# Shaping a minibinder against cytochrome b-c1 complex subunit 7

A tryptophan, with a phenylalanine next to it and an arginine one helical turn away, marks this site on arthropod cytochrome b-c1 complex subunit 7. The binder is a helical miniprotein of 87 residues. All structures are models, and every reported effect on binding comes from a computed interface score rather than an experiment.

Target sequence: MAFRQFVQKYVATKGVKRWFFNRMAYNQYGLYRDDLFYETPEVQEAVRRLPQEIQDARVYRIQRAFQLSISQSVLPKEEWTKFEDDLSNHYLQPYIDEVKREKKEKDLWAKMH

Starting binder: SYEARKARIRRRQEAQLAEILAEFRGRGHEFTDEMMAGIQLFIDFVVKEAANSMNPAYSEREFDEIMAELGGMLRDFVRDFLARAAQ

Predicted complex (target, then binder):
């Protein structure tokens, strides 16, 4: 469908991405967008595949954000996640995409046998 | 829950879309089925992204403010989409 590519490009513009970044407020807790995925089995597997240093950093950020949320506070503003840093650090998405692709291939192969 | 947040956001976006379409139809614009499918694809993205990123403990005021902003984004998208579809 010709309009699918237009829509995909439209939602990928920096303006749209910046709006979500600024409005959803996760940056005030020091989080990246990819820290926020709901932990389905596919997301759990993607996390397992991450380099250990990235897994450890992710755990730290999530634990810190949880403590901030409990105390109804945010990080000092200078520690907030920056838009450009978040945009360049969609670290989990490629692993999620690969896990989903592998499951699709595995299901197709199982159906053939 | 995530599915409840998605459903709530979607209901509000569909209401906003109805108002926006009426506005543009009043200006003489027409929307084909293909164009409506494109608009729905945009709404699908916005609903999923907002439900995934929104603080689960949002207040009703925060929700209304977010939806007003998403409604503006939807209006801007429909305007830009009409321009693209005319090419």
């Amino acid at each position: 469908m010709a309009f699918r590519q237009f829509v995909q490009k439209y939602v990928a513009t920096k303006g749209v991405k910046r709006w979500f970044f600024n409005r959803m407020a996760y940056n005030q807790y020091g989080l990246y967008r990819d820290d926020l995925f709901y932990e389905t089995p596919e997301v759990q597997e993607a996390v397992r595949r991450l380099p250990q240093e990235i897994q450890d950093a992710r755990v730290y950020r999530i634990q810190r954000a949880f403590q901030l949320s409990i105390s109804q506070s945010v990080l000092p503003k200078e520690e907030w996640t920056k838009f450009e840093d978040d945009l360049s650090n969609h670290y989990l998405q490629p692993y999620i995409d690969e896990v989903k692709r592998e499951k699709k291939e595995k299901d197709l192969w199982a159906k053939m046998h | 829950s995530y599915e409840a947040r998605k459903a709530r956001i979607r209901r509000r976006q569909e209401a906003q879309l109805a108002e926006i379409l009426a506005e543009f139809r009043g200006r003489g614009h027409e929307f084909t089925d293909e164009m409506m499918a494109g608009i729905q694809l945009f709404i699908d993205f916005v609903v999923k992204e907002a439900a995934n990123s929104m603080n689960p403990a949002y207040s009703e005021r925060e929700f209304d403010e977010i939806m007003a902003e998403l409604g503006g984004m939807l209006r801007d998208f429909v305007r830009d989409f009409l321009a693209r579809a005319a090419q």

## Around the target's Trp19 and Phe6

Problem: The binder's Ala37 grazes the target's Met1, while its Glu69 hydrogen-bonds to Trp19, forms a salt bridge with Arg23 and lies against both. What do A37I and E69Y do together?

Solution: Predicted affinity is far lower, and no reliable pose emerges. Losing the salt bridge is a plausible cause, but this design cannot separate the substitutions.

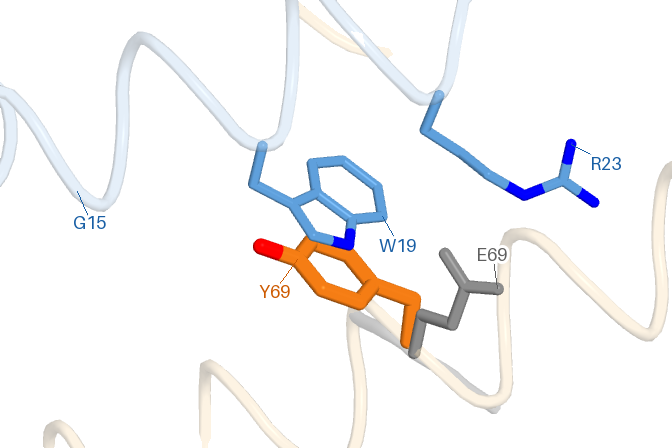
E69Y laid onto the earlier pose near Trp19 and Arg23, with the old side chain gray, the new one orange and target residues blue. Only one of the repeated predictions is pictured each time, with dashes for its possible hydrogen bonds; a bond that most other predictions lack is treated as absent in the text.

Problem: The binder's Asn55, in a loop, brushes the target's Tyr29, and Leu70 rests on Trp19 and Phe20. How does N55K with L70M fare?

Solution: The score is essentially unchanged. Lys55 finds no lasting partner, and Met70 keeps Trp19 but loses Phe20. The starting binder remains the best design so far.

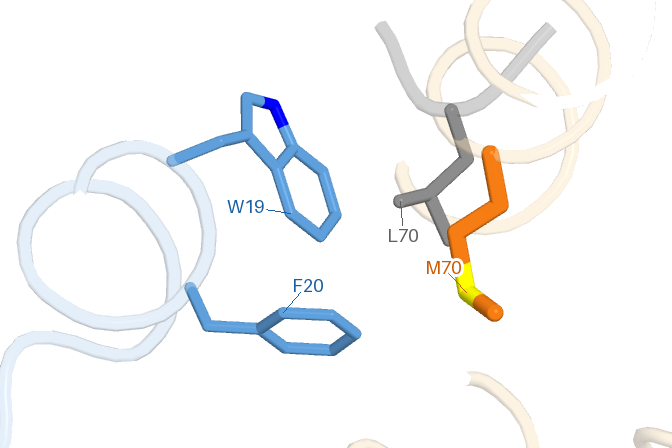
L70M beside the target's Trp19 and Phe20.

Problem: In the binder's third helix, Arg84 leans on the target's Phe6. What follows from R84Y?

Solution: Predicted affinity stays about level. Tyr84 touches Phe3 as well as Phe6, but the added contact brings no clear gain here, and the substitution is not kept.

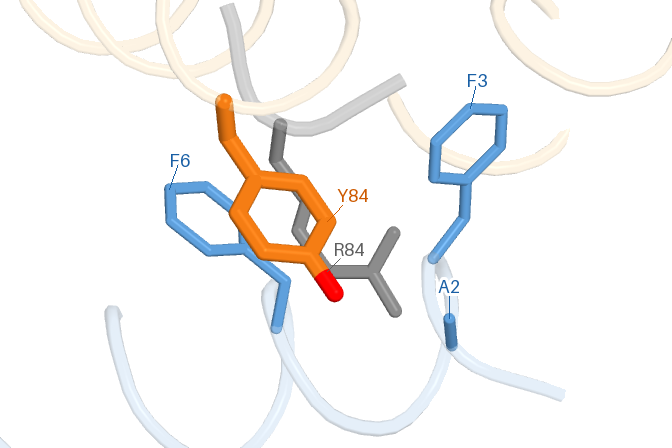
R84Y near the target's Ala2, Phe3 and Phe6.

Problem: The binder's Glu69 engages the target's Trp19 and Arg23. What does E69Y do alone?

Solution: It is computed to be strongly unfavorable, with no dependable pose. The loss therefore does not require A37I. Tyrosine probably cannot replace a carboxylate that both accepts a hydrogen bond and offsets arginine's charge.

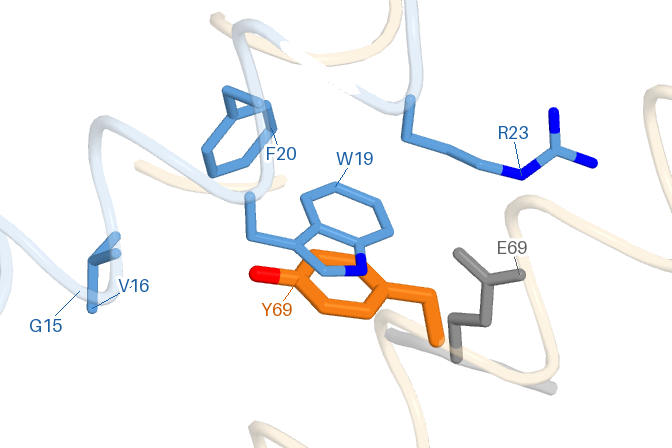
E69Y laid onto the earlier pose among the target's Val16, Trp19, Phe20 and Arg23.

## The binder's second helix and its neighbor

Problem: In the binder's second helix, Leu41 contacts the target's Arg4 and Val7, and Glu49 lies against Phe20. What comes of L41F with E49D?

Solution: The design is inferior by the score. Phe41 keeps the old partners and adds Gln8, Asp49 still meets Phe20, and the binder's Phe42 gains Val7. These contacts do not explain the decline, and either substitution could be responsible.

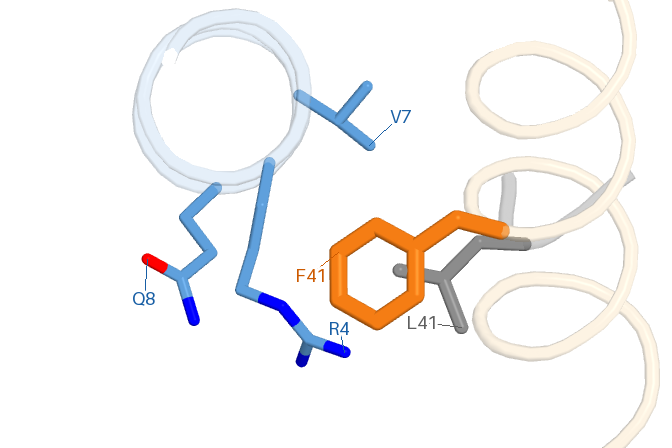
L41F beside the target's Arg4, Val7 and Gln8.

Problem: On the neighboring helix, the binder's Glu69 makes both polar and nonpolar contacts with the target's Trp19 and Arg23. How does E69I compare?

Solution: Predicted affinity is much lower, and the binder has no trustworthy placement. Isoleucine offers neither charge nor a side-chain hydrogen bond, which suggests that nonpolar contact alone is insufficient.

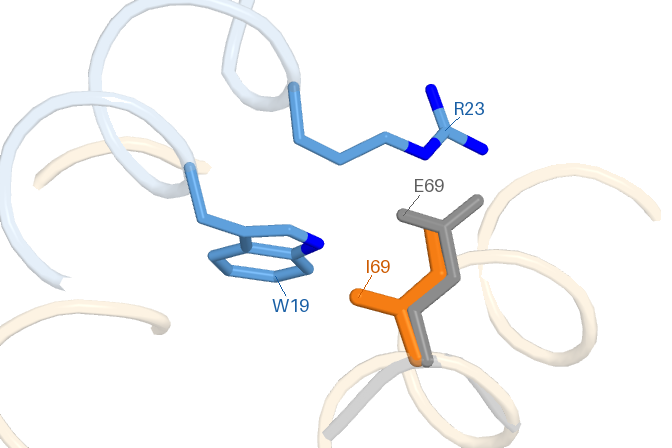
E69I laid onto the earlier pose beside the target's Trp19 and Arg23.

Problem: The binder's Leu41 meets the target's Arg4 and Val7, and Glu69 bridges Trp19 and Arg23. What happens with L41Y and E69M?

Solution: This design is far inferior by the score and yields no reliable pose. Tyr41 may contribute, but the result fits the pattern at position 69, where every replacement removes the negative charge.

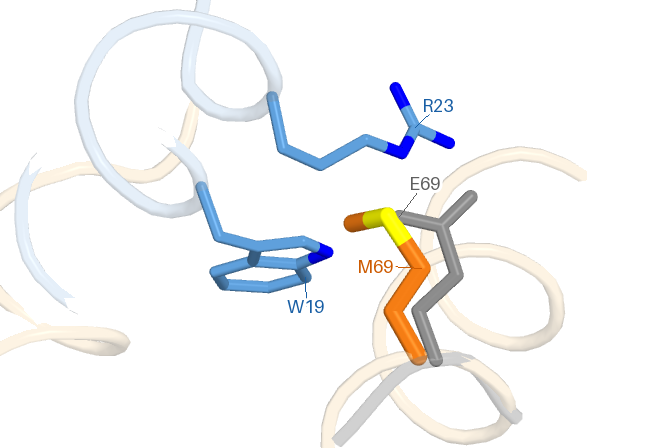
E69M laid onto the earlier pose beside the target's Trp19 and Arg23.

Problem: The binder's Ala50 only skims the target's Phe20, while Phe77 sits against Phe6, Val7 and Tyr10. What do A50Y and F77Y bring?

Solution: The pair is computed to be favorable and becomes the best design so far. Tyr50 lies on Phe20 and Met24, and Tyr77 retains Phe6 and Tyr10. Elsewhere in the binder, Phe45 gains Val16 and Lys17, and Leu41 gains Phe3 as Met35 and Ala85 lose it. A ring covering nonpolar surface beyond alanine's reach is a plausible explanation, though neither substitution is tested alone.

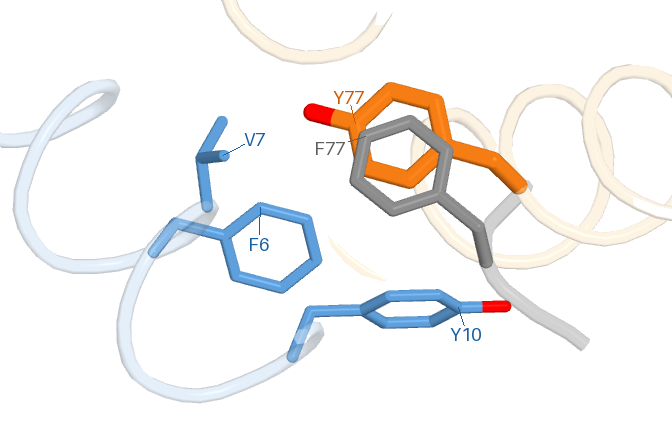
F77Y beside the target's Phe6, Val7 and Tyr10.

## From the target's Val16 to Phe37

Problem: The binder's Met73 now rests against the target's Val16 and Trp19. What is the effect of M73Q?

Solution: Predicted affinity is sharply lower, with no credible pose. Glutamine is similar in size to methionine, so the likely trouble is a polar amide facing nonpolar surface.

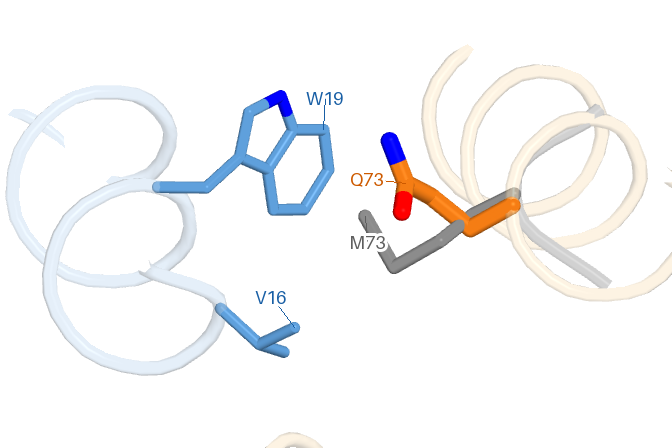
M73Q laid onto the earlier pose beside the target's Val16 and Trp19.

Problem: Near the end of the binder's second helix, Asn52 touches the target's Arg33. What does N52I do?

Solution: It is superior by the score and is carried forward. Ile52 keeps Arg33 and reaches Leu36 and Phe37, a greasy patch that probably suits it better than it suits asparagine. The binder's Tyr2 gains Tyr38, and Glu49 trades Lys17 for a salt bridge with Arg33. The gain comes even though Lys48 approaches the like charge of Arg33, Leu41 leaves Phe3 and Phe42 leaves Tyr10.

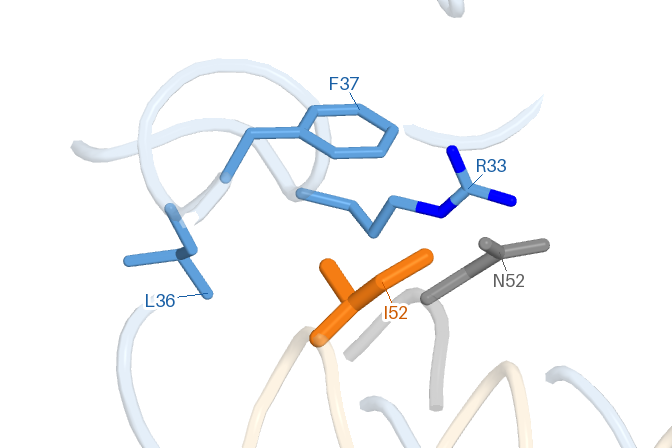
N52I beside the target's Arg33, Leu36 and Phe37.

Problem: The binder's Glu65 makes only glancing contact with the target's Arg23. How does E65M fare?

Solution: The substitution is computed to be highly unfavorable, and no dependable pose is found. So light a contact does not explain this, although negative charge near Arg23 may matter even without a salt bridge.

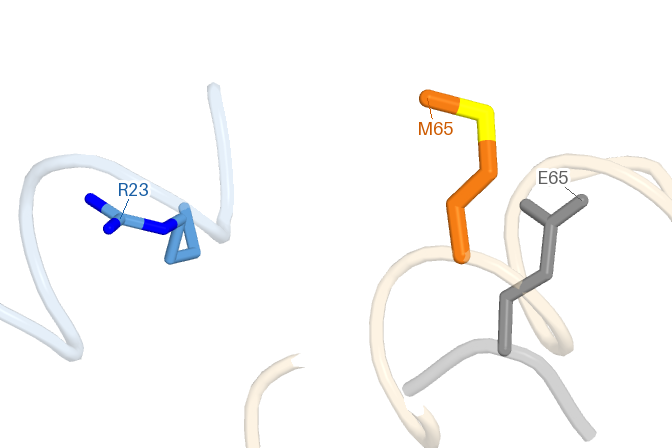
E65M near the target's Arg23.

Problem: The binder's Phe45 nestles against the target's Val11, Val16 and Lys17. What results from F45R?

Solution: The design is far inferior by the score. Arg45 retains only Val11, and the easing of the close approach between the binder's Lys48 and Arg33 does not compensate. Arginine probably covers the valines poorly while bringing positive charge toward Lys17.

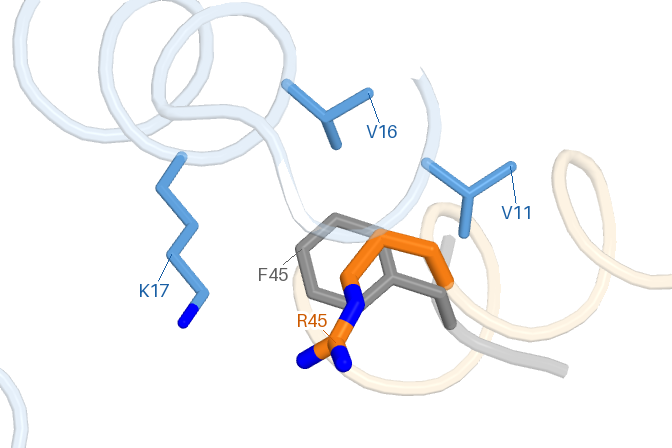
F45R beside the target's Val11, Val16 and Lys17.

Problem: The binder's Met73 covers the target's Val16 and Trp19, not far from Arg23. What about M73D?

Solution: Predicted affinity is far lower, without a reliable pose. As with glutamine, a polar group seems ill suited to this nonpolar spot, even one with a charge opposite to that of Arg23.

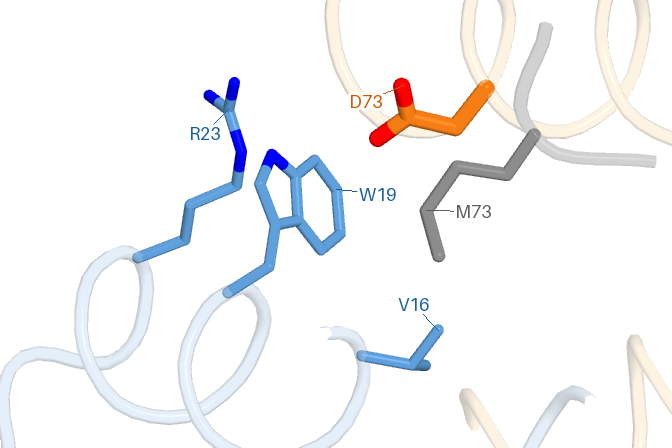
M73D near the target's Val16, Trp19 and Arg23.

## The target's phenylalanines

Problem: The binder's Arg84 still touches the target's Phe6. What does R84Y do now that Tyr50, Ile52 and Tyr77 are present?

Solution: It is computed to be strongly favorable and gives the best design so far. Tyr84 contacts Phe3 and Phe6, while the binder's Phe42 regains Tyr10 and Ala85 regains Phe3. Tyr84 had the same partners when it made no difference, so its value appears to depend on the rest of the binder. Here it may help reseat contacts that had slipped.

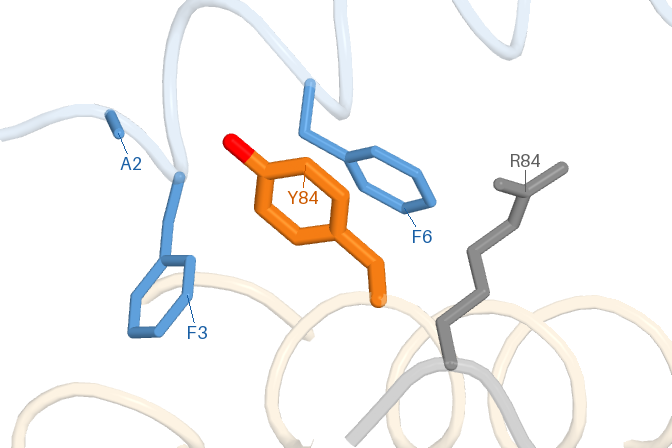
R84Y near the target's Ala2, Phe3 and Phe6.

Problem: The binder's Tyr77 meets the target's Phe6, Val7 and Tyr10, and Phe81 meets Phe3 and Phe6. What do Y77F and F81P do together?

Solution: The score hardly moves, and the pair is not kept. Phe77 touches Phe3 and Val7, and Pro81 only Phe3. The binder's Met35, Leu41 and Phe42 lose Phe3, Val7 and Tyr10 respectively, while Glu34 settles against Arg4 and hydrogen-bonds to the backbone of Phe3 and Arg4. These gains may offset the losses and proline's usual cost to a helix.

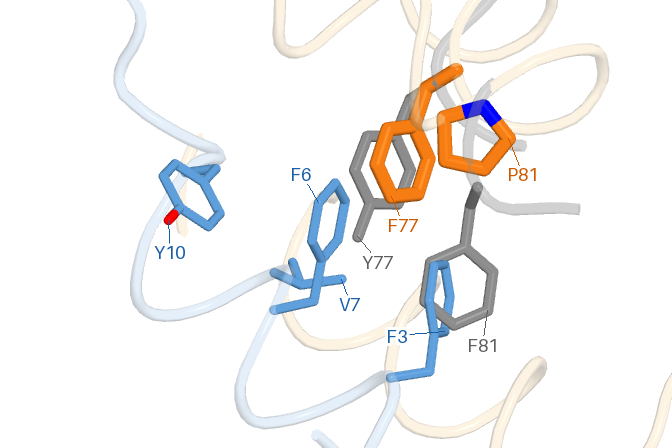
Y77F and F81P near the target's Phe3, Phe6, Val7 and Tyr10.

Problem: The binder's Tyr50 lies across the target's Phe20 and Met24. What does Y50F change?

Solution: Predicted affinity is about the same, so tyrosine stays. Phe50 keeps both partners, and the binder's Ser53 gains Tyr26. The hydroxyl appears dispensable, with the ring making the contact.

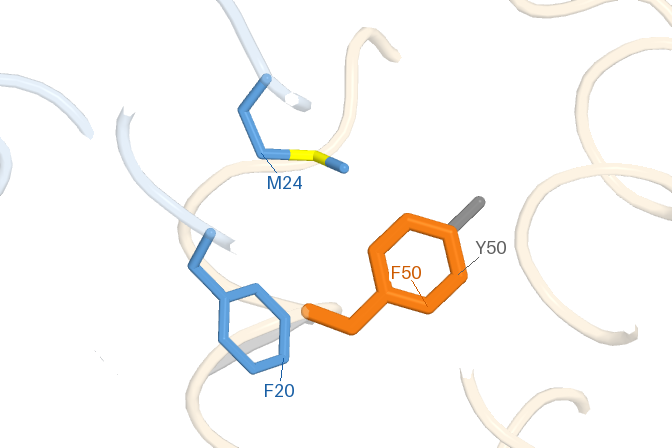
Y50F beside the target's Phe20 and Met24.

## The whole interface

The best design overall carries A50Y, N52I, F77Y and R84Y. It is far superior to the starting binder by the score, and its interface is modelled with confidence.

Final binder: SYEARKARIRRRQEAQLAEILAEFRGRGHEFTDEMMAGIQLFIDFVVKEYAISMNPAYSEREFDEIMAELGGMLRDYVRDFLAYAAQ

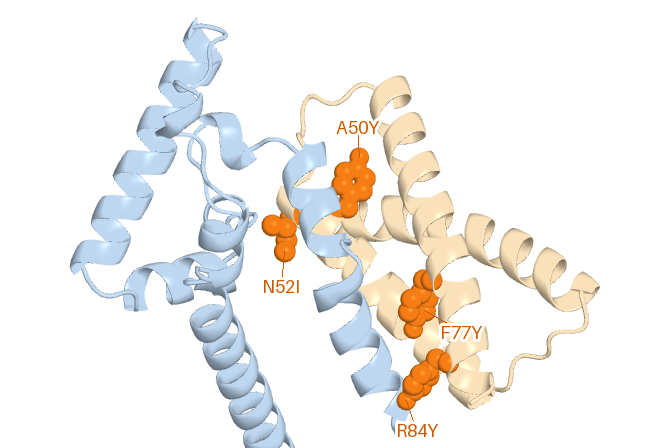
The final complex, with the target pale blue, the binder pale orange and side chains that differ from the start shown as orange spheres.

The predictions favor a broad nonpolar face with acidic residues near the target's Arg23. On the binder, that means Glu69 beside Trp19 and Arg23, Glu65 nearby, Met73 against Val16 and Trp19, and Phe45 over Val11, Val16 and Lys17.

Around this core, they favor a hydrophobic side chain such as isoleucine at position 52 for the target's Leu36 and Phe37. Tyr84 suits Phe3 and Phe6, though its computed benefit appears only with the other kept substitutions. Either tyrosine or phenylalanine serves at position 50, and position 77 is aromatic throughout, although neither position's share of the gain is isolated.

The predictions argue against removing the negative charge at binder position 65 or 69, putting polar residues at 73, placing arginine at 45, or combining L41F with E49D.